Interviewer: The target is an Enterococcus dihydrodipicolinate synthase family protein: MKMKLNGIYAAMLTPLTEEGGIDVSALKRMVDFYIEKNITGLFAVSSVGEAAHFDVKEAQTILETVKAASAGKLQLFAGVTATTSSKAIEVGKIAEGFGYDGIVSAPPYFYQPSDDAILAYFEDINTHVDLPMIVYNVPLFAPVLSKELLMSVAKLDKVIGVKESSGNLVDVLHILDMLEDEKLETSFLIGREEMYLSSLLAGADGCMVATAGIVPEAYQKIEELYLAGKINEAVQVQKVILPLLRECFKVNFPAGFKIALAARGLDTPVYVKRKLSEQEQQDLARSEETIKQEVARILTFVGNY

The starting minibinder is: MSDKWEYLVKDRSGEIVDISPDPDYANAAAQRYAEAHGEPPPDADGASRAQRAARRLFARKYYFVTPRRRR

This is the structural model for those sequences.
């Protein structure tokens, strides 16, 4: 099966009530916003969406809400990464039951499995979940998929794509070349905002990133300019995003991104699942105004460009 | 995927404009339909991966493909 993944996918934040529950009303407003902005699709129960902090019932609530609000107007992918394949399969079957277009899984986190154990994890999911799969390399949060292991996983019959978030352009170039050399029809989505333009030039099919869910206009402008052959102009749009990212990474992940989303006027909350330390709260307070200013600066730049 | 799947070509409003059991047909149809909306990036024999991806990015602005389980 060769469903193609192309364009701009938002790795979704998960809006929470102050008490830590899923803010279903805010989640619906986010999905409405993404439909309005003509984003290609959504990655729900994502890393930036605090997936590791949710139980299966919470994941089910998120997936059900996003599916219903999308009204068939977006491609939908469900995050299923877990410490065991049986847990990933449980969430994958929930996504299958809601009619999601596919699943996304990184390698099993916490323990450090061998390469053959990582392959077995993906093989088990591939056997038991009847949905296309995106394989997600995110060394910040999960065991590394070397480019050789990634190619082995990409040959599984339900794997249709890769989300590459290592930040290693050398590996990105080799993986894209190896996919072509082996004639694999695997789609490639960059998962690092900083590398969208460079990955397009190297042959990527699009992006799947957090800030595409915050300032999609900037990613759409990069794509528009790239397709028009206006590379120097696309570089300027790519650069305008960078200060927002630097500020968001000074603070709790993903609290900085939630502040950035709140600057879009959707009345989305900024609470995170885990309790923040006093220092983390102070750091967030110091960055809050700058984050909001950077969102506004990006939108002003893109709107006049 | 298996014989139990079909592939929907949808416009950006979510309207189904074509259906096929063949995902290659559906992907090609999306590209073909998108040509009515503007001039796509060039398509030449021996096109690079980046050139093929750019044509798909052009098409995606107007159409997308998603699977559906057959009744």
């Amino acid at each position: 099966m060769k469903m193609k993944l192309n364009g701009i996918y938002a790795a979704m934040l998960t809006p929470l009530t102050e008490e830590g529950g899923i803010d279903v009303s805010a989640l619906k407003r986010m999905v409405d916003f993404y439909i309005e902005k003509n984003i290609t699709g959504l990655f729900a129960v994502s890393s930036v969406g605090e997936a590791a902090h949710f139980d299966v019932k919470e994941a089910q609530t998120i997936l059900e809400t996003v599916k219903a609000a999308s009204a068939g107007k977006l491609q939908l992918f469900a995050g299923v990464t877990a410490t065991t394949s049986s847990k990933a399969i449980e969430v994958g079957k929930i996504a299958e039951g809601f009619g999601y277009d596919g699943i996304v899984s990184a390698p099993p986190y916490f323990y450090q499995p061998s390469d053959d154990a990582i392959l077995a994890y993906f093989e088990d999911i591939n056997t038991h979940v009847d949905l296309p799969m995106i394989v997600y390399n995110v060394p910040l949060f999960a065991p590394v998929l070397s480019k050789e292991l990634l190619m082995s996983v990409a040959k599984l019959d339900k794997v249709i794509g890769v989300k590459e978030s290592s930040g290693n352009l050398v590996d990105v170039l080799h993986i894209l070349d190896m996919l072509e050399d082996e004639k694999l029809e695997t789609s490639f989505l960059i998962g690092r905002e900083e590398m969208y333009l460079s990955s397009l030039l190297a042959g990527a099919d699009g992006c799947m990133v957090a800030t595409a869910g915050i300032v999609p206009e900037a990613y759409q402008k990069i794509e528009e300019l790239y397709l028009a052959g206006k590379i120097n102009e696309a570089v300027q749009v790519q650069k305008v995003i960078l200060p927002l990212l630097r500020e968001c990474f000074k603070v709790n992940f993903p609290a900085g991104f939630k502040i950035a989303l709140a600057a879009r006027g959707l009345d989305t909350p900024v609470y995170v699942k885990r309790k923040l330390s006093e220092q983390e709260q102070q750091d967030l307070a110091r960055s809050e105004e700058t984050i909001k200013q950077e969102v506004a600066r990006i939108l002003t730049f893109v709107g006049n460009y | 995927m298996s014989d139990k799947w079909e592939y929907l070509v949808k416009d950006r409003s979510g309207e189904i404009v074509d259906i096929s059991p063949d995902p290659d047909y559906a992907n090609a149809a999306a590209q073909r339909y998108a040509e009515a909306h503007g001039e796509p990036p060039p398509d030449a024999d021996g096109a690079s991966r980046a050139q093929r991806a750019a044509r798909r990015l052009f098409a995606r602005k107007y159409y997308f493909v998603t699977p559906r389980r057959r009744r």

Where do they meet?

Designer: The binder's second helix lies across target K4, N6 and D205, its third strand runs alongside target Q75 and D101, and a loop reaches target N38. Nothing here has been made or tested: structures and binding effects are all predictions.

Interviewer: Binder P67, in the third strand, rests against target M3 and D101. Would binding be better or worse after P67A?

Designer: Neither, it should be similar. Alanine only grazes those residues, so the ring's contacts seem dispensable here. The starting design remains the incumbent.

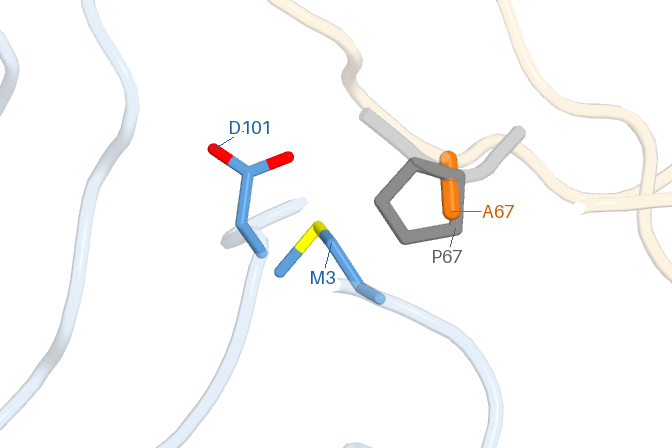
P67A beside target M3 and D101, with the old side chain gray, the new one orange and target residues blue. The close-ups each come from a single predicted structure, whose polar contacts are dashed; the discussion ignores those that don't recur across predictions.

Interviewer: The binder's loop residue R12 hydrogen-bonds to target N38 and the I39 backbone. Is R12D harmful or helpful?

Designer: Very harmful, the prediction suggests. No reliable bound arrangement emerges, probably because short, acidic aspartate cannot replace arginine's reach or hydrogen-bond donors.

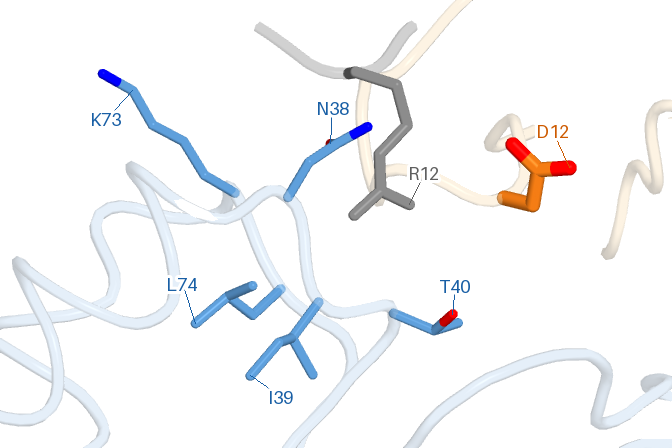
R12D laid onto the earlier design's pose, near target N38, I39 and T40.

Interviewer: Binder R60, in the second helix, lies against target N6 and T40. Is R60Y likely to strengthen binding?

Designer: Yes, likely, and it becomes the incumbent. Tyrosine keeps both contacts and hydrogen-bonds to the target's K4 backbone. Its ring may suit this polar surface by combining a broad face with a hydroxyl.

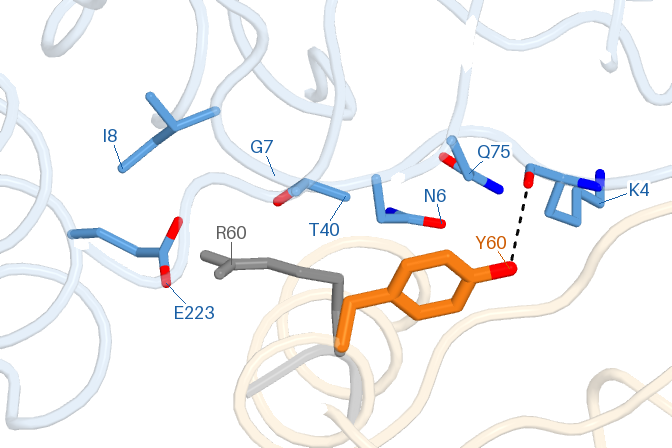
R60Y with target K4, N6 and T40.

Interviewer: Binder R56 touches target K4, hydrogen-bonds to N6 and pairs with D205; binder V65 makes a backbone bond to target Q75. How is predicted binding affected by R56H with V65F?

Designer: Very negatively. Phenylalanine keeps the backbone bond and meets target M3, but histidine retains only contact with N6. Lost reach is a plausible cause, though either substitution could contribute.

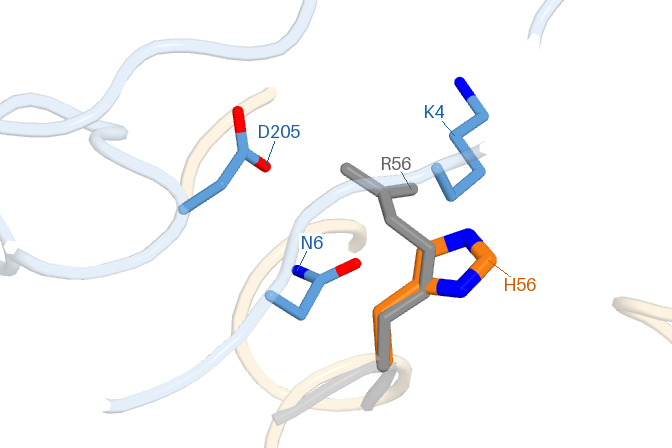
R56H with target K4, N6 and D205.

Interviewer: Binder S13 skims target K73. Does S13N, with R56L at that same arginine, reduce affinity?

Designer: Yes, predicted affinity decreases. Asparagine remains peripheral. Leucine still touches target K4 and N6 but cannot form the hydrogen bond or salt bridge, which may explain the drop.

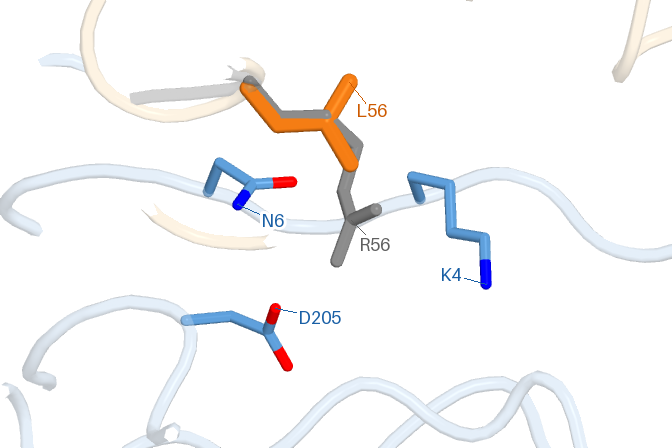
R56L with target K4, N6 and D205.

Interviewer: Binder N27, in the first helix, touches target K4, while binder R69 currently pairs with target D130. Would the N27D, R69K variant bind better or worse than the incumbent?

Designer: Better, by prediction, and both are kept. Aspartate stays against target K4, and lysine bridges E96 as well as D130, although binder Y60 loses its hydrogen bond. Either charge match could account for the gain.

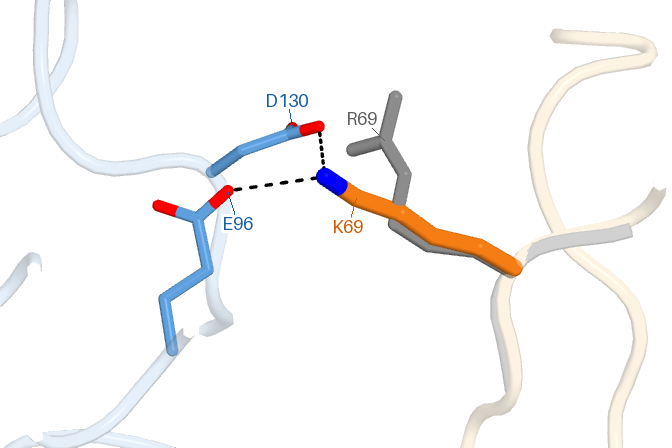
R69K with target E96 and D130.

Interviewer: Binder G14 lies just within reach of target G72 and K73, and binder F64 covers target K73, L74 and Q75. Better or worse after G14Q with F64Y?

Designer: Much worse, according to the prediction. Glutamine meets target K73, while tyrosine trades the ring's packing for a hydrogen bond to the G72 backbone. Binder K10 loses its own bond there. The added bulk may crowd this loop, but neither substitution is isolated.

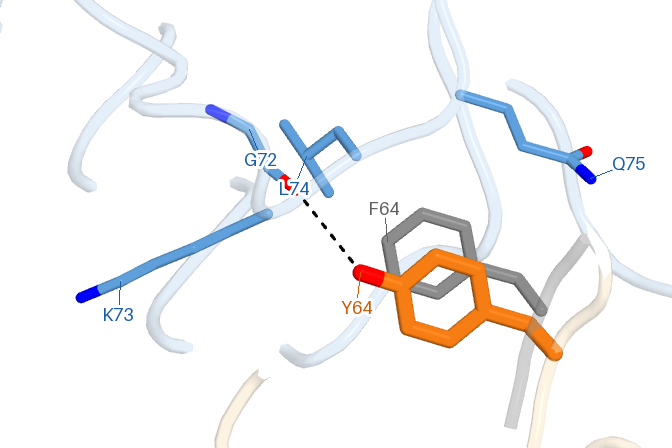
F64Y with target G72, K73, L74 and Q75.

Interviewer: Binder R49, in the second helix, touches target L176, bonds to the T186 and G203 backbones and pairs with D205. Is R49Y harmful or helpful?

Designer: Very harmful to modelled binding. Tyrosine hydrogen-bonds to target T186 and D205, but the salt bridge, G203 bond and L176 contact disappear. One neutral hydroxyl apparently cannot replace a charged group with several donors.

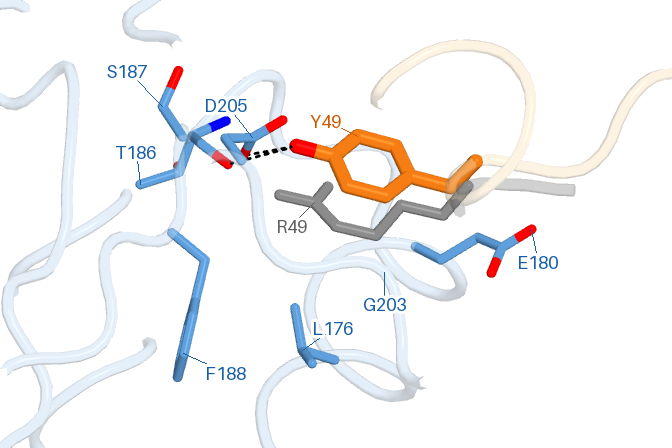
R49Y with target L176, T186, G203 and D205.

Interviewer: Along that helix, binder A50 brushes target L201 and Y226, binder L57 contacts target N6, G7, E223 and L227, and binder K61 makes a backbone bond to target N38. Are A50R, L57K and K61R together likely to strengthen binding?

Designer: Yes, likely, and all three carry forward. R50 lies against target L201 and G203 and hydrogen-bonds to Y226. K57 keeps most of leucine's contacts and adds bonds to target N6 and the D205 backbone, while R61 makes only glancing contact. Long chains with polar tips plausibly suit this mixed surface, though the credit cannot be divided.

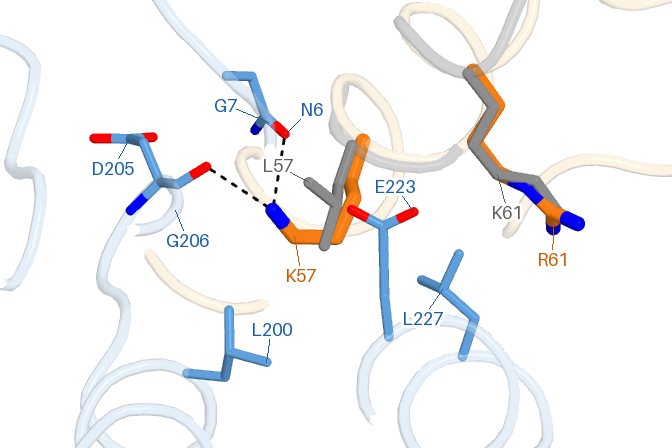
L57K and K61R with target N6, D205, E223 and L227.

Interviewer: Binder R56 now simply lies against target K4 and N6. How is binding affected by R56S?

Designer: Very negatively, in the prediction. Serine reaches only N6, and salt bridges from binder D24 to target K4 and binder R52 to target E180 vanish. Length probably matters: leucine also reached K4, and that variant suffered less than those with histidine or serine.

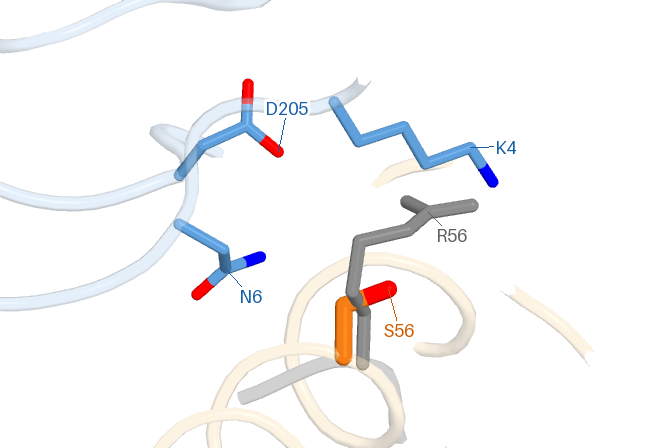
R56S with target K4, N6 and D205.

Interviewer: Binder R52 pairs with target E180, and binder Y60 rests on target N6. Does R52F with Y60I reduce affinity?

Designer: Yes, predicted affinity falls sharply, and the binder's placement becomes uncertain. Phenylalanine cannot form a salt bridge and isoleucine lacks tyrosine's flat face; either could be responsible.

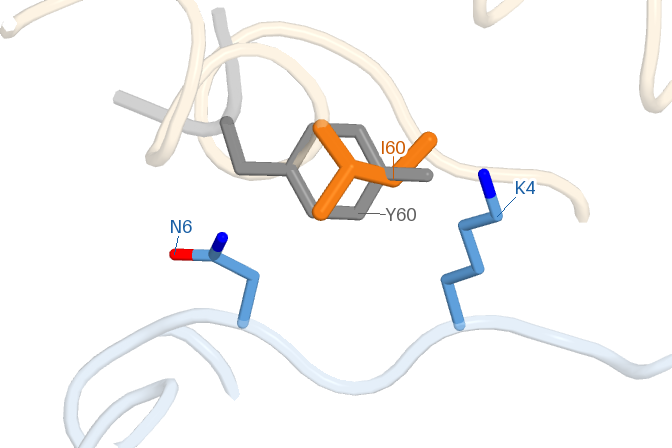
Y60I with target K4 and N6.

Interviewer: Binder R49 still pairs with target D205, and binder A53 makes a backbone bond to target N6. Would the R49Q, A53E variant bind better or worse than the incumbent?

Designer: Far worse is the expectation, with no trustworthy placement. Removing a positive charge and adding a negative one near target D205 may be the trouble.

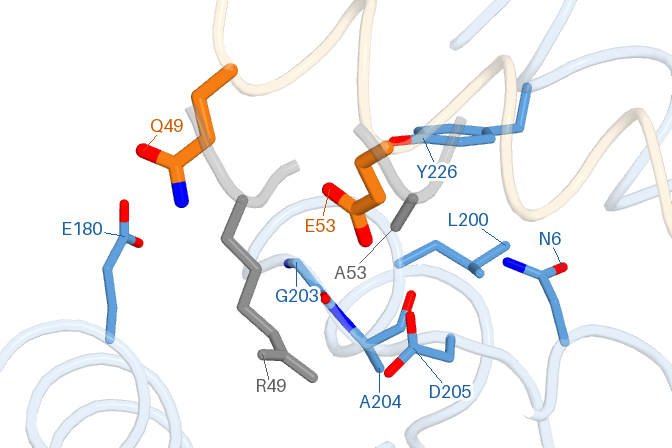
R49Q and A53E laid onto the earlier design's pose, near target N6, E180 and D205.

Interviewer: Binder V65 now touches target M3 as well as bonding to Q75. Better or worse after V65I?

Designer: Better, as predicted, giving a new incumbent. Isoleucine has the same partners, so the contacts don't explain the gain. Its extra carbon may fit methionine more snugly while keeping the branching that suits a strand.

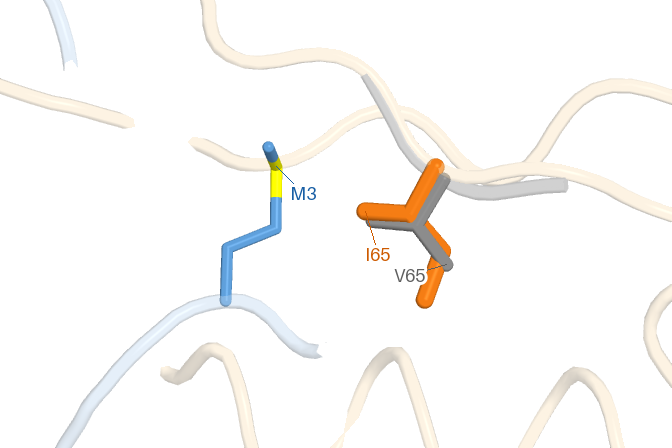
V65I with target M3.

Interviewer: Binder S13 still skims target K73. Binder D24, in the first helix, touches target M1 and pairs with K4, near the like-charged E185. Is S13A with D24N harmful or helpful?

Designer: Harmful to predicted binding. Alanine stays marginal, while asparagine offers target K4 only a hydrogen bond and leaves M1. Those losses may outweigh any relief from repulsion.

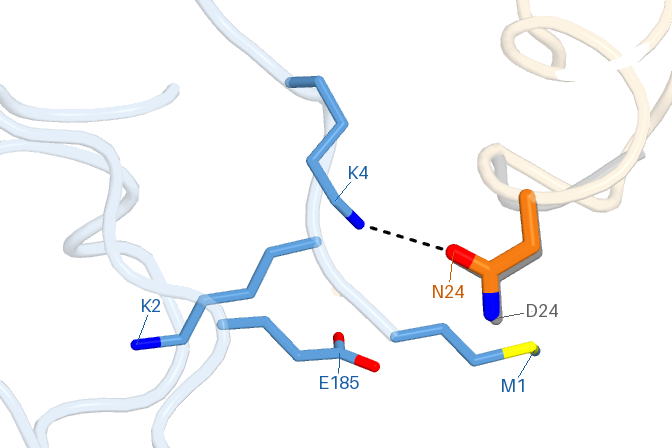
D24N with target M1, K4 and E185.

Interviewer: Besides D24's contacts, binder R61 now makes a backbone bond to target N38, and binder P67 touches target M3, D101 and P132. Are D24S, R61P and P67I together likely to strengthen binding?

Designer: No, they probably weaken it greatly. Serine loses the salt bridge to target K4, and proline loses the N38 bond and may distort the helix. Isoleucine keeps its neighbours and adds a backbone bond to target D101.

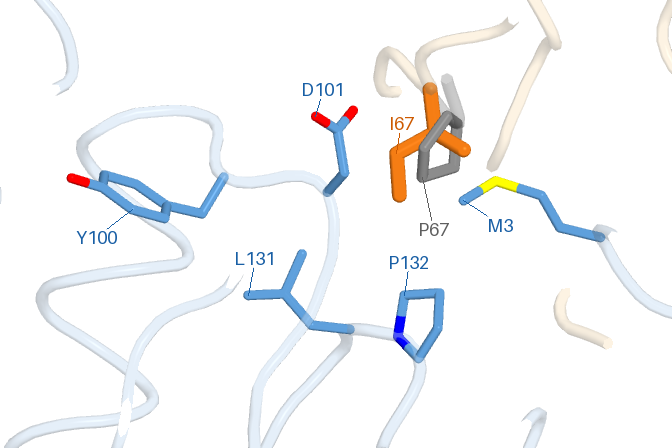
P67I with target M3, D101 and P132.

Interviewer: How is binding affected by P67I alone, starting from those same contacts?

Designer: It isn't, really, in the prediction, so the incumbent stays. The bond to target D101 appears again, while binder F64 loses contact with target Q75. This points to D24S, R61P or both as the previous variant's problem.

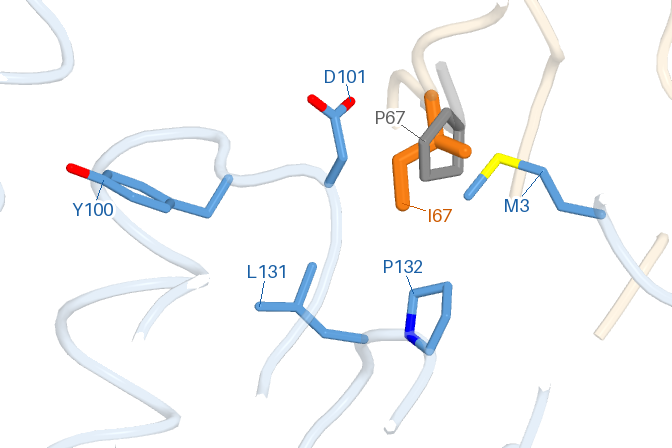
P67I as a single substitution, with target M3, D101 and P132.

Interviewer: Which design comes out best?

Designer: The one carrying N27D, A50R, L57K, R60Y, K61R, V65I and R69K. It is predicted to bind far better than the start, with a confidently modelled interface: MSDKWEYLVKDRSGEIVDISPDPDYADAAAQRYAEAHGEPPPDADGASRRQRAARRKFAYRYYFITPRKRR

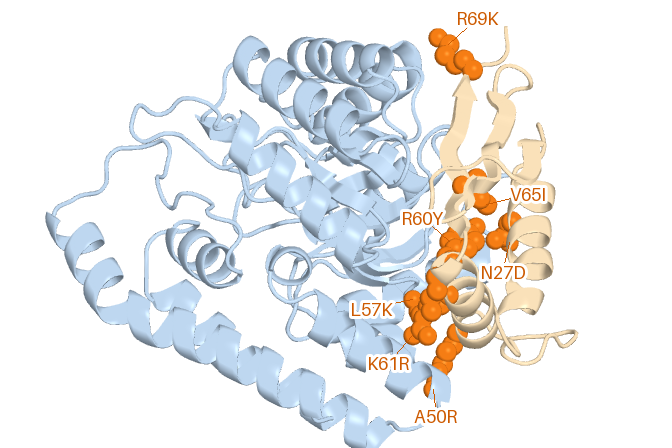
The final complex, target pale blue and binder pale orange, with side chains that differ from the start as orange spheres.

Interviewer: What does this target want from a binder?

Designer: The predictions favor arginine at binder positions 12, facing target N38; 49, facing D205 and nearby backbone; and 56, spanning K4 and N6. They also favor tyrosine at 60 over target N6 and isoleucine at 65 against M3.

Evidence from combined substitutions supports long, basic side chains at binder 50, 52 and 57, lysine at 69 by target E96 and D130, aspartates at 24 and 27 near target K4, and phenylalanine at 64. Position 67 tolerates alanine or isoleucine.

The predictions argue against shortening or neutralizing the key arginines and, less certainly, against an acid at 53, proline at 61 or added bulk beside target G72 and K73.